Researcher: The target is an SH3 domain-containing protein from Streptomyces, possibly just one domain of it: MTQTAAVSAATLTLAGAAFVLAPSASAVGTSACNSGQSFIHSPFPGHLNTGPVNLRTSPSTGSSSKGLLAKGTSLNLYCWKVDRKGDWDYAKATSGAHKNTYGWVYDKYVDWK

The starting binder is an antibody Fv: VH: EVQLVESGGGLVQPGGSLRLSCAASEFTISDYFMSWVRQAPGKGLEWVSVIFLSGMTYYADSVKGRFTISRDSSKNTLYLQMNSLRAEDTAVYYCARLEKGVGFDYWGQGTLVTVSS VL: DIQMTQPPSPLFASVGDRVTITCRASQSISIVLAWYQQKPGKAPKLLIYKASTLQSGVPSRFSGSGSETEFTLTISSLQPDDFATYYCQQNFNLPLTFGQGTKVEIK

The two are predicted to dock like this:
């Protein structure tokens, strides 16, 4: 389990504009990734191969949904969680009703392209 | 059955170039992450390069700027263009399929590259 | 870069022995670890992925355990076919890295 000294910044926050280092929902969300972290600032394009699909708050079927994504919704894929029960991708929807919303989608529902 | 067959290895002088090929059968190469992994004689395995489904490529630091991974979907073939070869590049070069979250699930037989004066 | 460390080779064993091979990662890699078997003149073969999931067609005498930084491959009763070199490999981040290998040789 890797911990960042994290959170801190909430603190250092101020307007660190030039800083991709400022904590963000994206940075906090990516802490649950256990693979693909090398690509956080160069995300992969992808899309949903089925729908409706929950955009979830954490990489589990028991977590809350931020909303439903339709089949074909475009995604940016930042990193992922490898799990024995199935993998999860941390994504931002780039089309559809939830455009620009970050969350977790079950990897089986994603075509990476 | 899935097969990967490498070719193009041989003896080459330092500073020379060589192009390796890897013909894939029973799957479409552009649907998978594809990689080159090498093994110097009597040594361990070293990852060299990967090409992702998107076509994005990544390299080990030891080969950046000298090696180029590519593929030709019409021939279902993966390539490794090796330029400015050095003695330390001497190895058996394997073509391998990388399954995200799993690892290298299929490997070719390897092709030997020897860089020697 | 994530360094993967395996114990020095060779590891001597006899048929029937319980063989344990360890692998240490220089930082946490969760469960994102694979084990490979390689025999002389042959390509590596995937045995185990996600630290403990057995690849299809691999004999059940092979098992894997561990997470984070410490991982173990176990052969419950060594068979003649199991004399080989075993590599661990992390798929957590680029560059992908292997351990140096642990060769299991006949005692």
């Amino acid at each position: 389990m890797t911990q960042t000294a994290a959170v801190s910044a909430a603190t250092l926050t101020l307007a660190g504009a030039a800083f991709v280092l400022a904590p963000s929902a994206s940075a906090v969300g990516t802490s649950a990734c256990n693979s693909g972290q090398s690509f956080i600032h160069s995300p992969f394009p992808g899309h949903l191969n089925t729908g409706p699909v929950n955009l979830r708050t954490s990489p589990s079927t028991g977590s809350s949904s931020k909303g439903l994504l339709a089949k074909g919704t475009s995604l940016n894929l930042y990193c992922w969680k490898v799990d024995r029960k199935g993998d999860w991708d941390y994504a931002k929807a780039t089309s559809g009703a939830h455009k620009n919303t970050y969350g977790w989608v079950y990897d089986k529902y994603v075509d990476w392209k | 059955e899935v097969q990967l067959v490498e070719s193009g290895g041989g003896l080459v002088q330092p500073g020379g170039s060589l192009r390796l090929s890897c013909a894939a059968s029973e799957f479409t190469i552009s649907d998978y992450f594809m990689s080159w992994v090498r093994q110097a004689p009597g040594k361990g395995l070293e990852w060299v390069s990967v090409i992702f489904l998107s076509g994005m490529t990544y390299y080990a630091d030891s080969v950046k700027g000298r090696f180029t991974i590519s593929r030709d979907s019409s021939k279902n073939t993966l390539y490794l263009q090796m330029n400015s070869l050095r003695a330390e590049d001497t190895a058996v070069y394997y073509c391998a399929r990388l399954e995200k979250g799993v690892g290298f699930d299929y490997w070719g037989q390897g092709t030997l590259v020897t860089v020697s004066s | 870069d994530i360094q993967m460390t395996q114990p020095p080779s060779p590891l001597f064993a006899s048929v029937g022995d319980r063989v344990t091979i360890t692998c240490r990662a220089s930082q946490s890699i969760s469960i994102v670890l694979a084990w490979y078997q390689q025999k002389p003149g042959k390509a590596p073969k995937l045995l185990i992925y996600k630290a403990s999931t057995l690849q299809s067609g691999v004999p059940s005498r092979f098992s894997g355990s561990g997470s984070e930084t410490e991982f173990t491959l176990t052969i419950s009763s060594l068979q003649p076919d199991d004399f080989a070199t075993y590599y661990c490999q992390q798929n957590f981040n680029l560059p992908l890295t292997f351990g140096q290998g642990t060769k299991v040789e006949i005692k």

Modeller: All structures and binding outcomes here are computed predictions, not measurements.

Researcher: With each chain numbered sequentially, H: for heavy, L: for light and no prefix for the target, what does L:F92L in CDR-L3 do?

Modeller: Predicted binding is weaker. L:F92 lies against N34 in a target loop, but the leucine variant cannot be placed reliably, so its contacts are unknown. The starting design remains the running best.

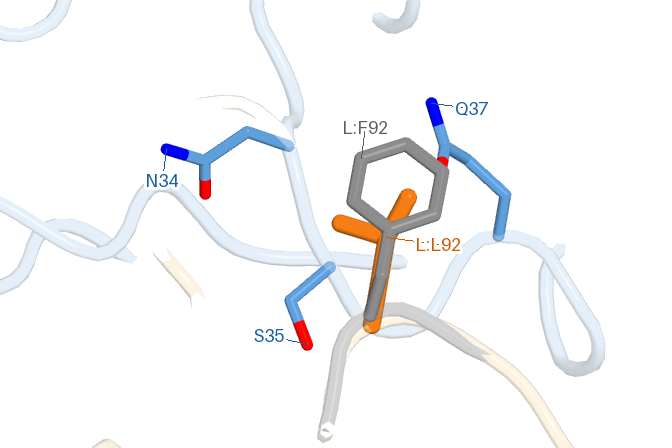
L:F92L, overlaid on the earlier design's pose near N34, S35 and Q37, with the old side chain gray, the new one orange and target residues blue. The close-ups each come from a single predicted structure, whose polar contacts are dashed; the text goes by what most predictions agree on, which may be fewer bonds.

Researcher: What about L:T53K in CDR-L2?

Modeller: Predicted binding is about the same. The threonine has no consistent contact, while the longer lysine reaches R84 and hydrogen-bonds to its backbone. Bringing two positive charges together may offset that gain. The swap is not kept.

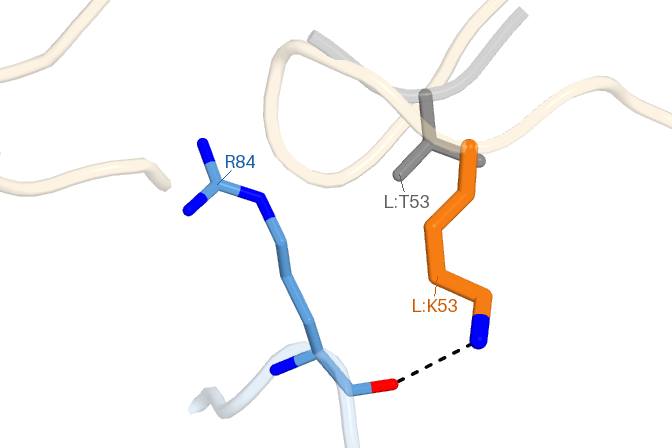
L:T53K beside target R84.

Researcher: And H:Y58L in CDR-H2?

Modeller: Expected affinity is essentially unchanged. Leucine rests against F39 as tyrosine does, and H:M56 also comes into contact with that ring. An aliphatic side chain seems to serve as well here, and the running best keeps its tyrosine.

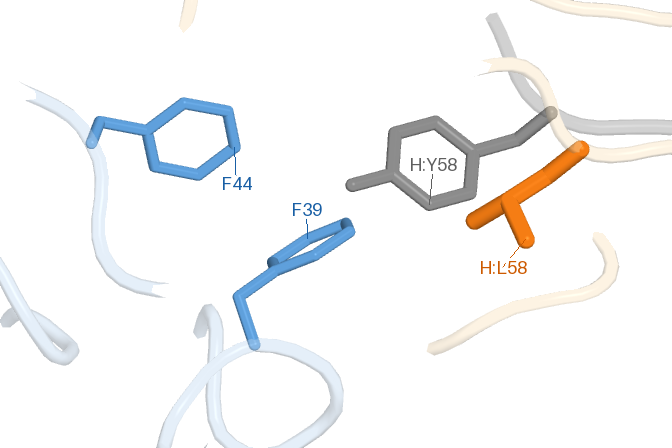
H:Y58L with target F39 and F44.

Researcher: How does H:L53T, in the same loop, fare?

Modeller: It is predicted to strengthen binding greatly. Leucine only grazes W112, whereas threonine hydrogen-bonds to its backbone. Elsewhere, H:D31 gains a salt bridge to K113 and L:K50 meets R84. A small hydroxyl-bearing side chain probably suits the exposed backbone at the target's C-terminal end. This becomes the running best.

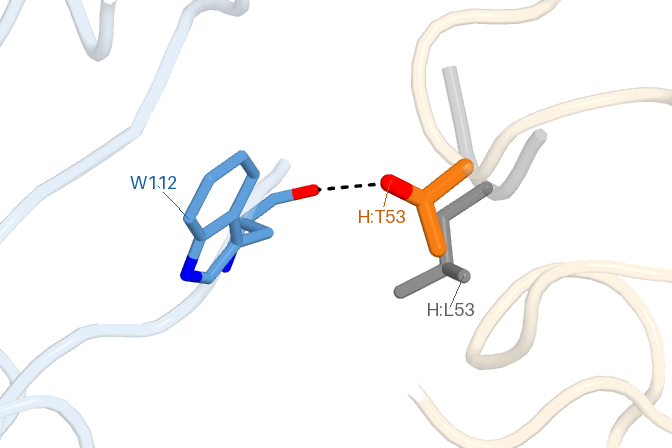
H:L53T next to target W112.

Researcher: On that design, what does L:T53G do?

Modeller: It makes little difference to predicted binding. Glycine gives up threonine's faint touch on R84, and L:K50 loses its contacts with that arginine, including a hydrogen bond. Those particular contacts appear dispensable. The running best stands.

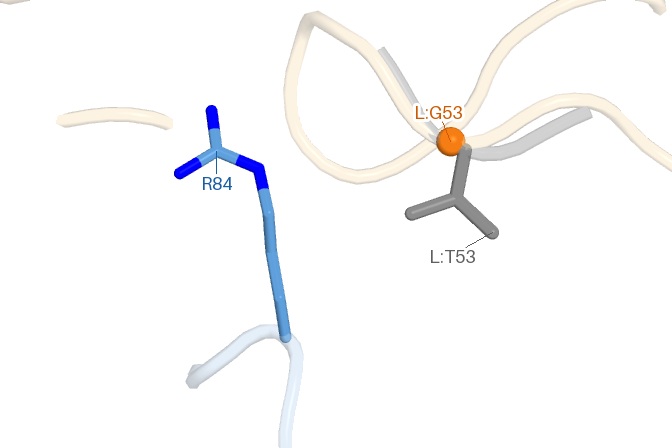
L:T53G near target R84.

Researcher: And its neighbour, with L:S52Q?

Modeller: Predicted binding stays level. Serine hydrogen-bonds to R84, while glutamine simply lies against it. The trade looks even, so serine stays.

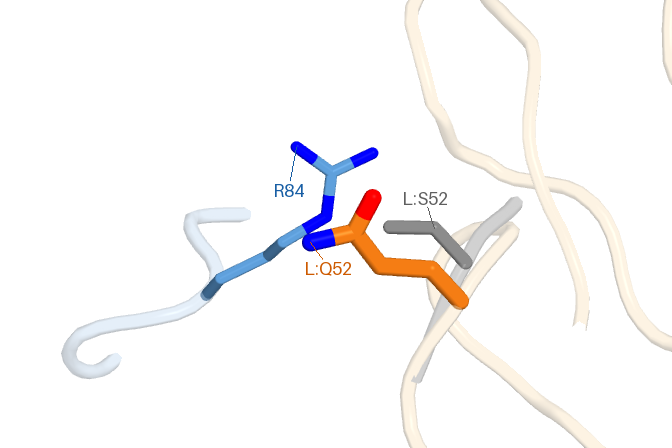
L:S52Q alongside target R84.

Researcher: What happens with H:S54D in CDR-H2?

Modeller: The variant is a much better predicted binder. Serine touches P45; aspartate keeps that contact, adds F44 and hydrogen-bonds to H41. Nearby, H:F33 reaches F39, and H:F52 reaches I40 and H41, although H:Y58 leaves F39 and the backbone of L:N91 loses its hydrogen bond to S35. A carboxylate is a good partner for histidine and may seat the heavy chain more snugly here. The running best now carries H:L53T and H:S54D.

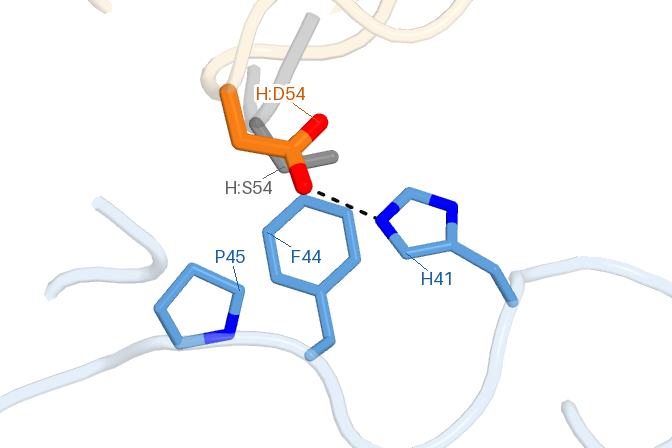
H:S54D among target H41, F44 and P45.

Researcher: What does aspartate do in CDR-L2, as L:S52D?

Modeller: Expected affinity hardly moves. Serine's hydrogen bond to R84 gives way to close contact and a salt bridge. Serine, glutamine and aspartate all fare alike, perhaps because water competes for this loop arginine. The swap is left out.

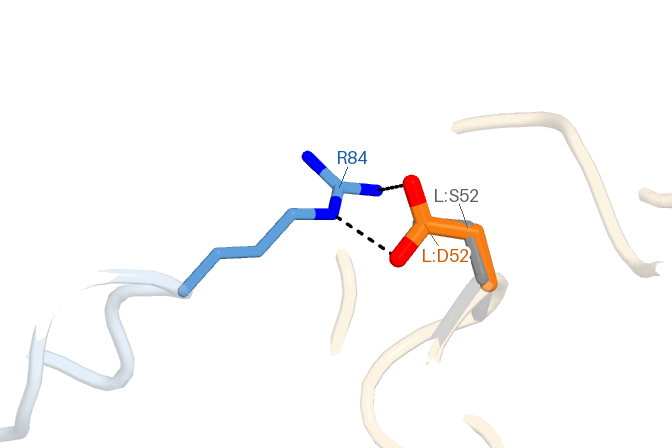
L:S52D facing target R84.

Researcher: How about H:T53Q?

Modeller: Predicted binding is far weaker. Glutamine leans on W112 but loses threonine's hydrogen bond to its backbone. H:F33 comes away from F39 and F44, and H:F52 from I40, while H:Y58, L:N91 and L:N93 regain earlier contacts. Leucine and glutamine both trail threonine, suggesting that the site wants a short hydrogen-bonding group and that polarity alone is insufficient. Threonine stays.

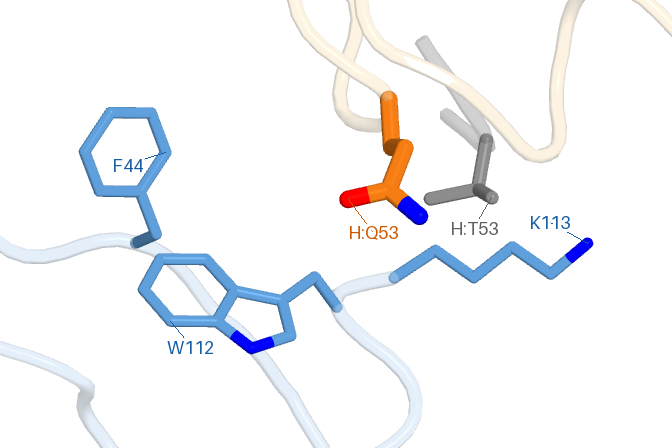
H:T53Q with target F44, W112 and K113.

Researcher: And H:D54I?

Modeller: This is expected to reduce affinity sharply. Isoleucine still touches F44 and P45 but cannot hydrogen-bond to H41. The contacts of H:F33 with F39 and of H:F52 with I40 and H41 disappear too, despite gains at H:M56 and L:N91. Serine also lacks the H41 bond, so that bond probably matters more than hydrophobic bulk. The running best keeps aspartate.

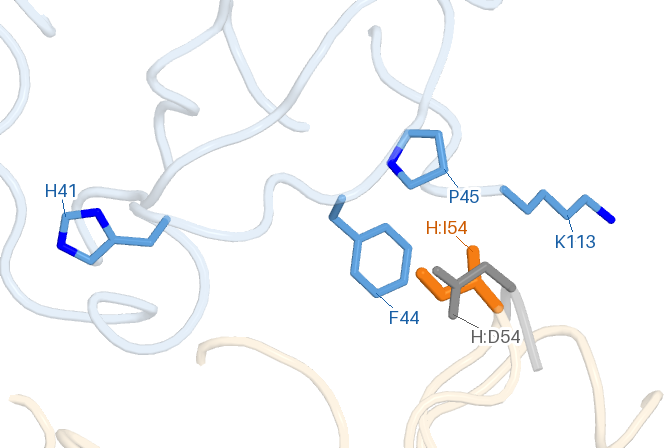
H:D54I near target H41, F44, P45 and K113.

Researcher: What comes of L:K50Q in CDR-L2?

Modeller: It is a much poorer predicted binder. Lysine lies along V82, D83 and R84, hydrogen-bonds to the D83 backbone and to R84, and forms a salt bridge with D87. With glutamine, how the antibody sits is uncertain. Losing the positive charge beside this acidic loop is a plausible cause, though no new contacts can be read. Lysine is retained.

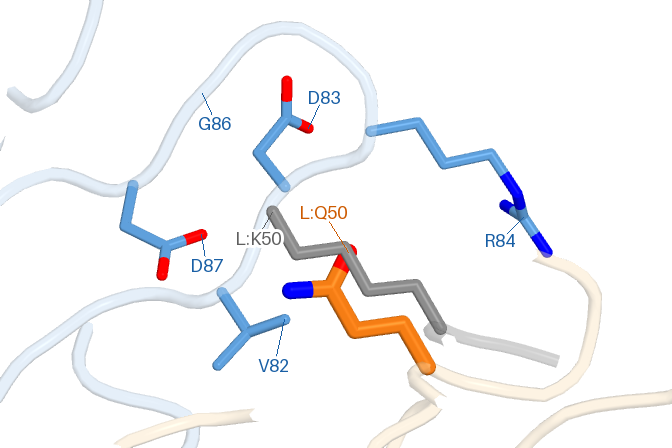
L:K50Q by target V82, D83, R84, G86 and D87.

Researcher: And H:K100N in CDR-H3?

Modeller: That is predicted to impair binding severely. Lysine runs against W80 and W112 and pairs with D107. Asparagine touches and hydrogen-bonds to W80 but reaches neither of the others. H:F33 and L:N91 also lose F39, and H:F52 loses H41. Lysine likely fits because its long hydrocarbon stem covers the tryptophans while its charged tip meets the acid. The swap is dropped.

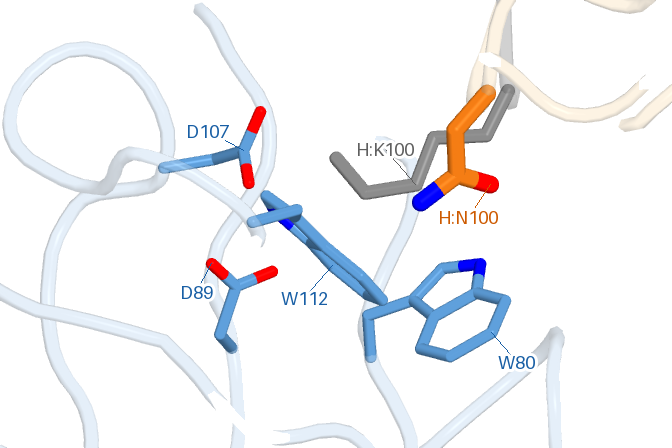
H:K100N with target W80, D89, D107 and W112.

Researcher: What is the effect of L:L96R in CDR-L3?

Modeller: Predicted binding weakens greatly. Leucine sits against F39, whereas arginine finds no stable partner on the target. H:F33 also separates from F39, and H:F52 from I40 and H41. A long, charged side chain probably disturbs the hydrophobic cluster that both chains build around F39. Leucine stays.

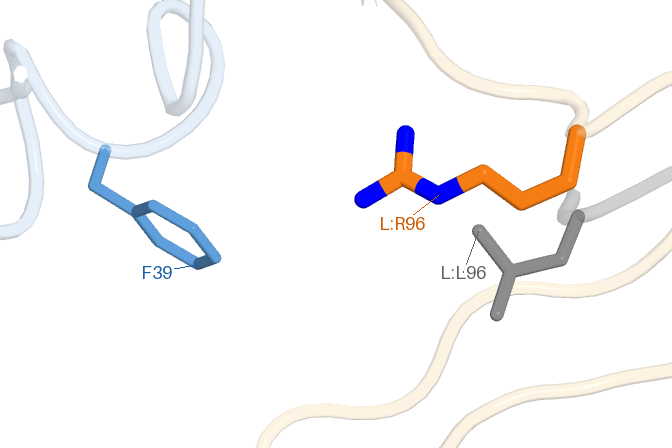
L:L96R near target F39.

Researcher: How does H:G101S in CDR-H3 turn out?

Modeller: It is predicted to improve binding. Glycine only brushes V82 and D87, while serine hydrogen-bonds to both W80 and D87. H:T53 also picks up K113, and L:S30 loses some contact with N34. The small hydroxyl seems to satisfy polar groups that glycine leaves unpaired. This swap joins the running best.

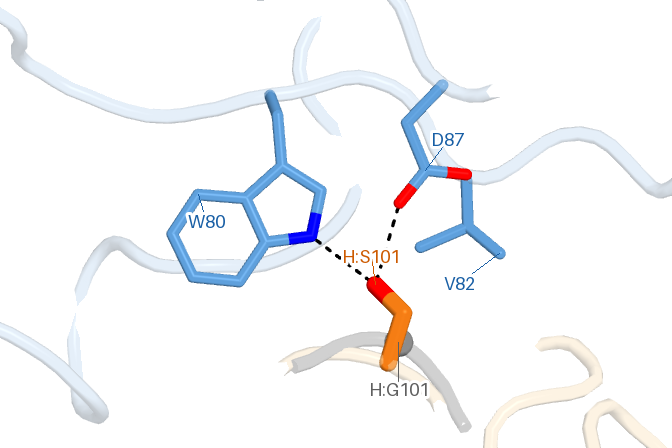
H:G101S among target W80, V82 and D87.

Researcher: And L:F92I?

Modeller: Predicted binding is much the same. Phenylalanine now touches N34 and S35, and isoleucine keeps only S35, so the ring seems unnecessary in this design. The contacts do not explain why leucine fares worse in the starting design, and the two swaps sit on different backgrounds. Phenylalanine stays.

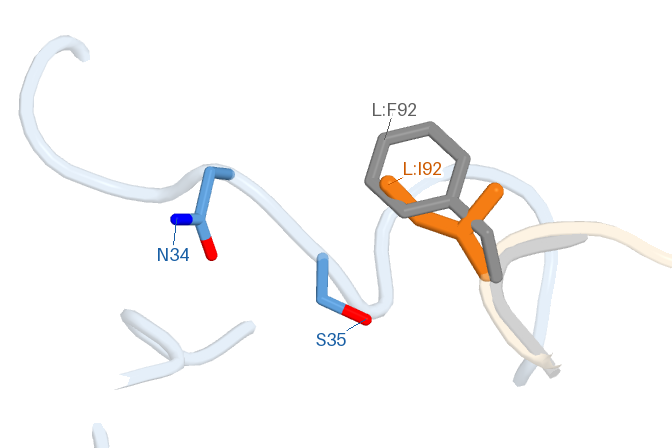
L:F92I beside target N34 and S35.

Researcher: Which design comes out best overall?

Modeller: The one carrying H:L53T, H:S54D and H:G101S, with the light chain unchanged. Its predicted binding is far stronger than that of the starting design, and its interface is modelled with confidence.

Its sequence is: VH: EVQLVESGGGLVQPGGSLRLSCAASEFTISDYFMSWVRQAPGKGLEWVSVIFTDGMTYYADSVKGRFTISRDSSKNTLYLQMNSLRAEDTAVYYCARLEKSVGFDYWGQGTLVTVSS VL: DIQMTQPPSPLFASVGDRVTITCRASQSISIVLAWYQQKPGKAPKLLIYKASTLQSGVPSRFSGSGSETEFTLTISSLQPDDFATYYCQQNFNLPLTFGQGTKVEIK

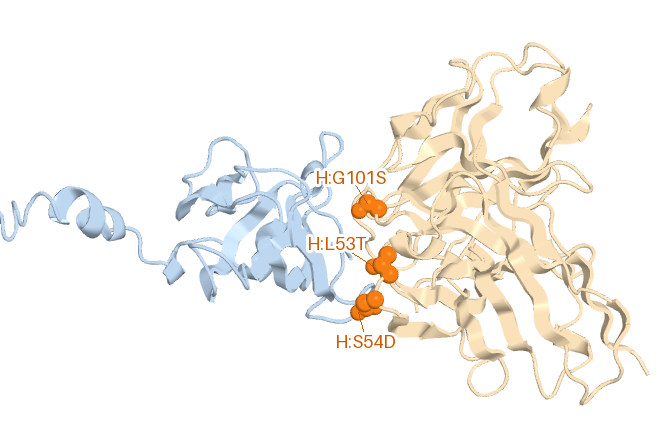
The whole final complex, with the target pale blue, the binder pale orange and the side chains that differ from the start as orange spheres.

Researcher: What does this target want from a binder?

Modeller: The predictions favor a hydrophobic cradle for F39, formed by H:F33, H:F52, H:L98, L:L94 and L:L96. Of these only L:L96 is varied, and it does not tolerate arginine.

They also favor two lysines. H:K100 lies against F39, W80 and W112 and forms salt bridges with D89 and D107 in the final complex, while L:K50 engages D87 and the D83 backbone. The shorter, neutral amides tried in their place are strongly disfavored.

The predicted gains come from short polar side chains with specific partners: H:T53 for the W112 backbone, H:D54 for H41, and H:S101 for W80 and D87. Avoid leucine or glutamine at H:53 and isoleucine at H:54. L:92 accepts phenylalanine or isoleucine, but leucine calls for caution. H:58, L:52 and L:53 tolerate the swaps tried, and extra contacts with R84 from those two light-chain positions bring no predicted benefit.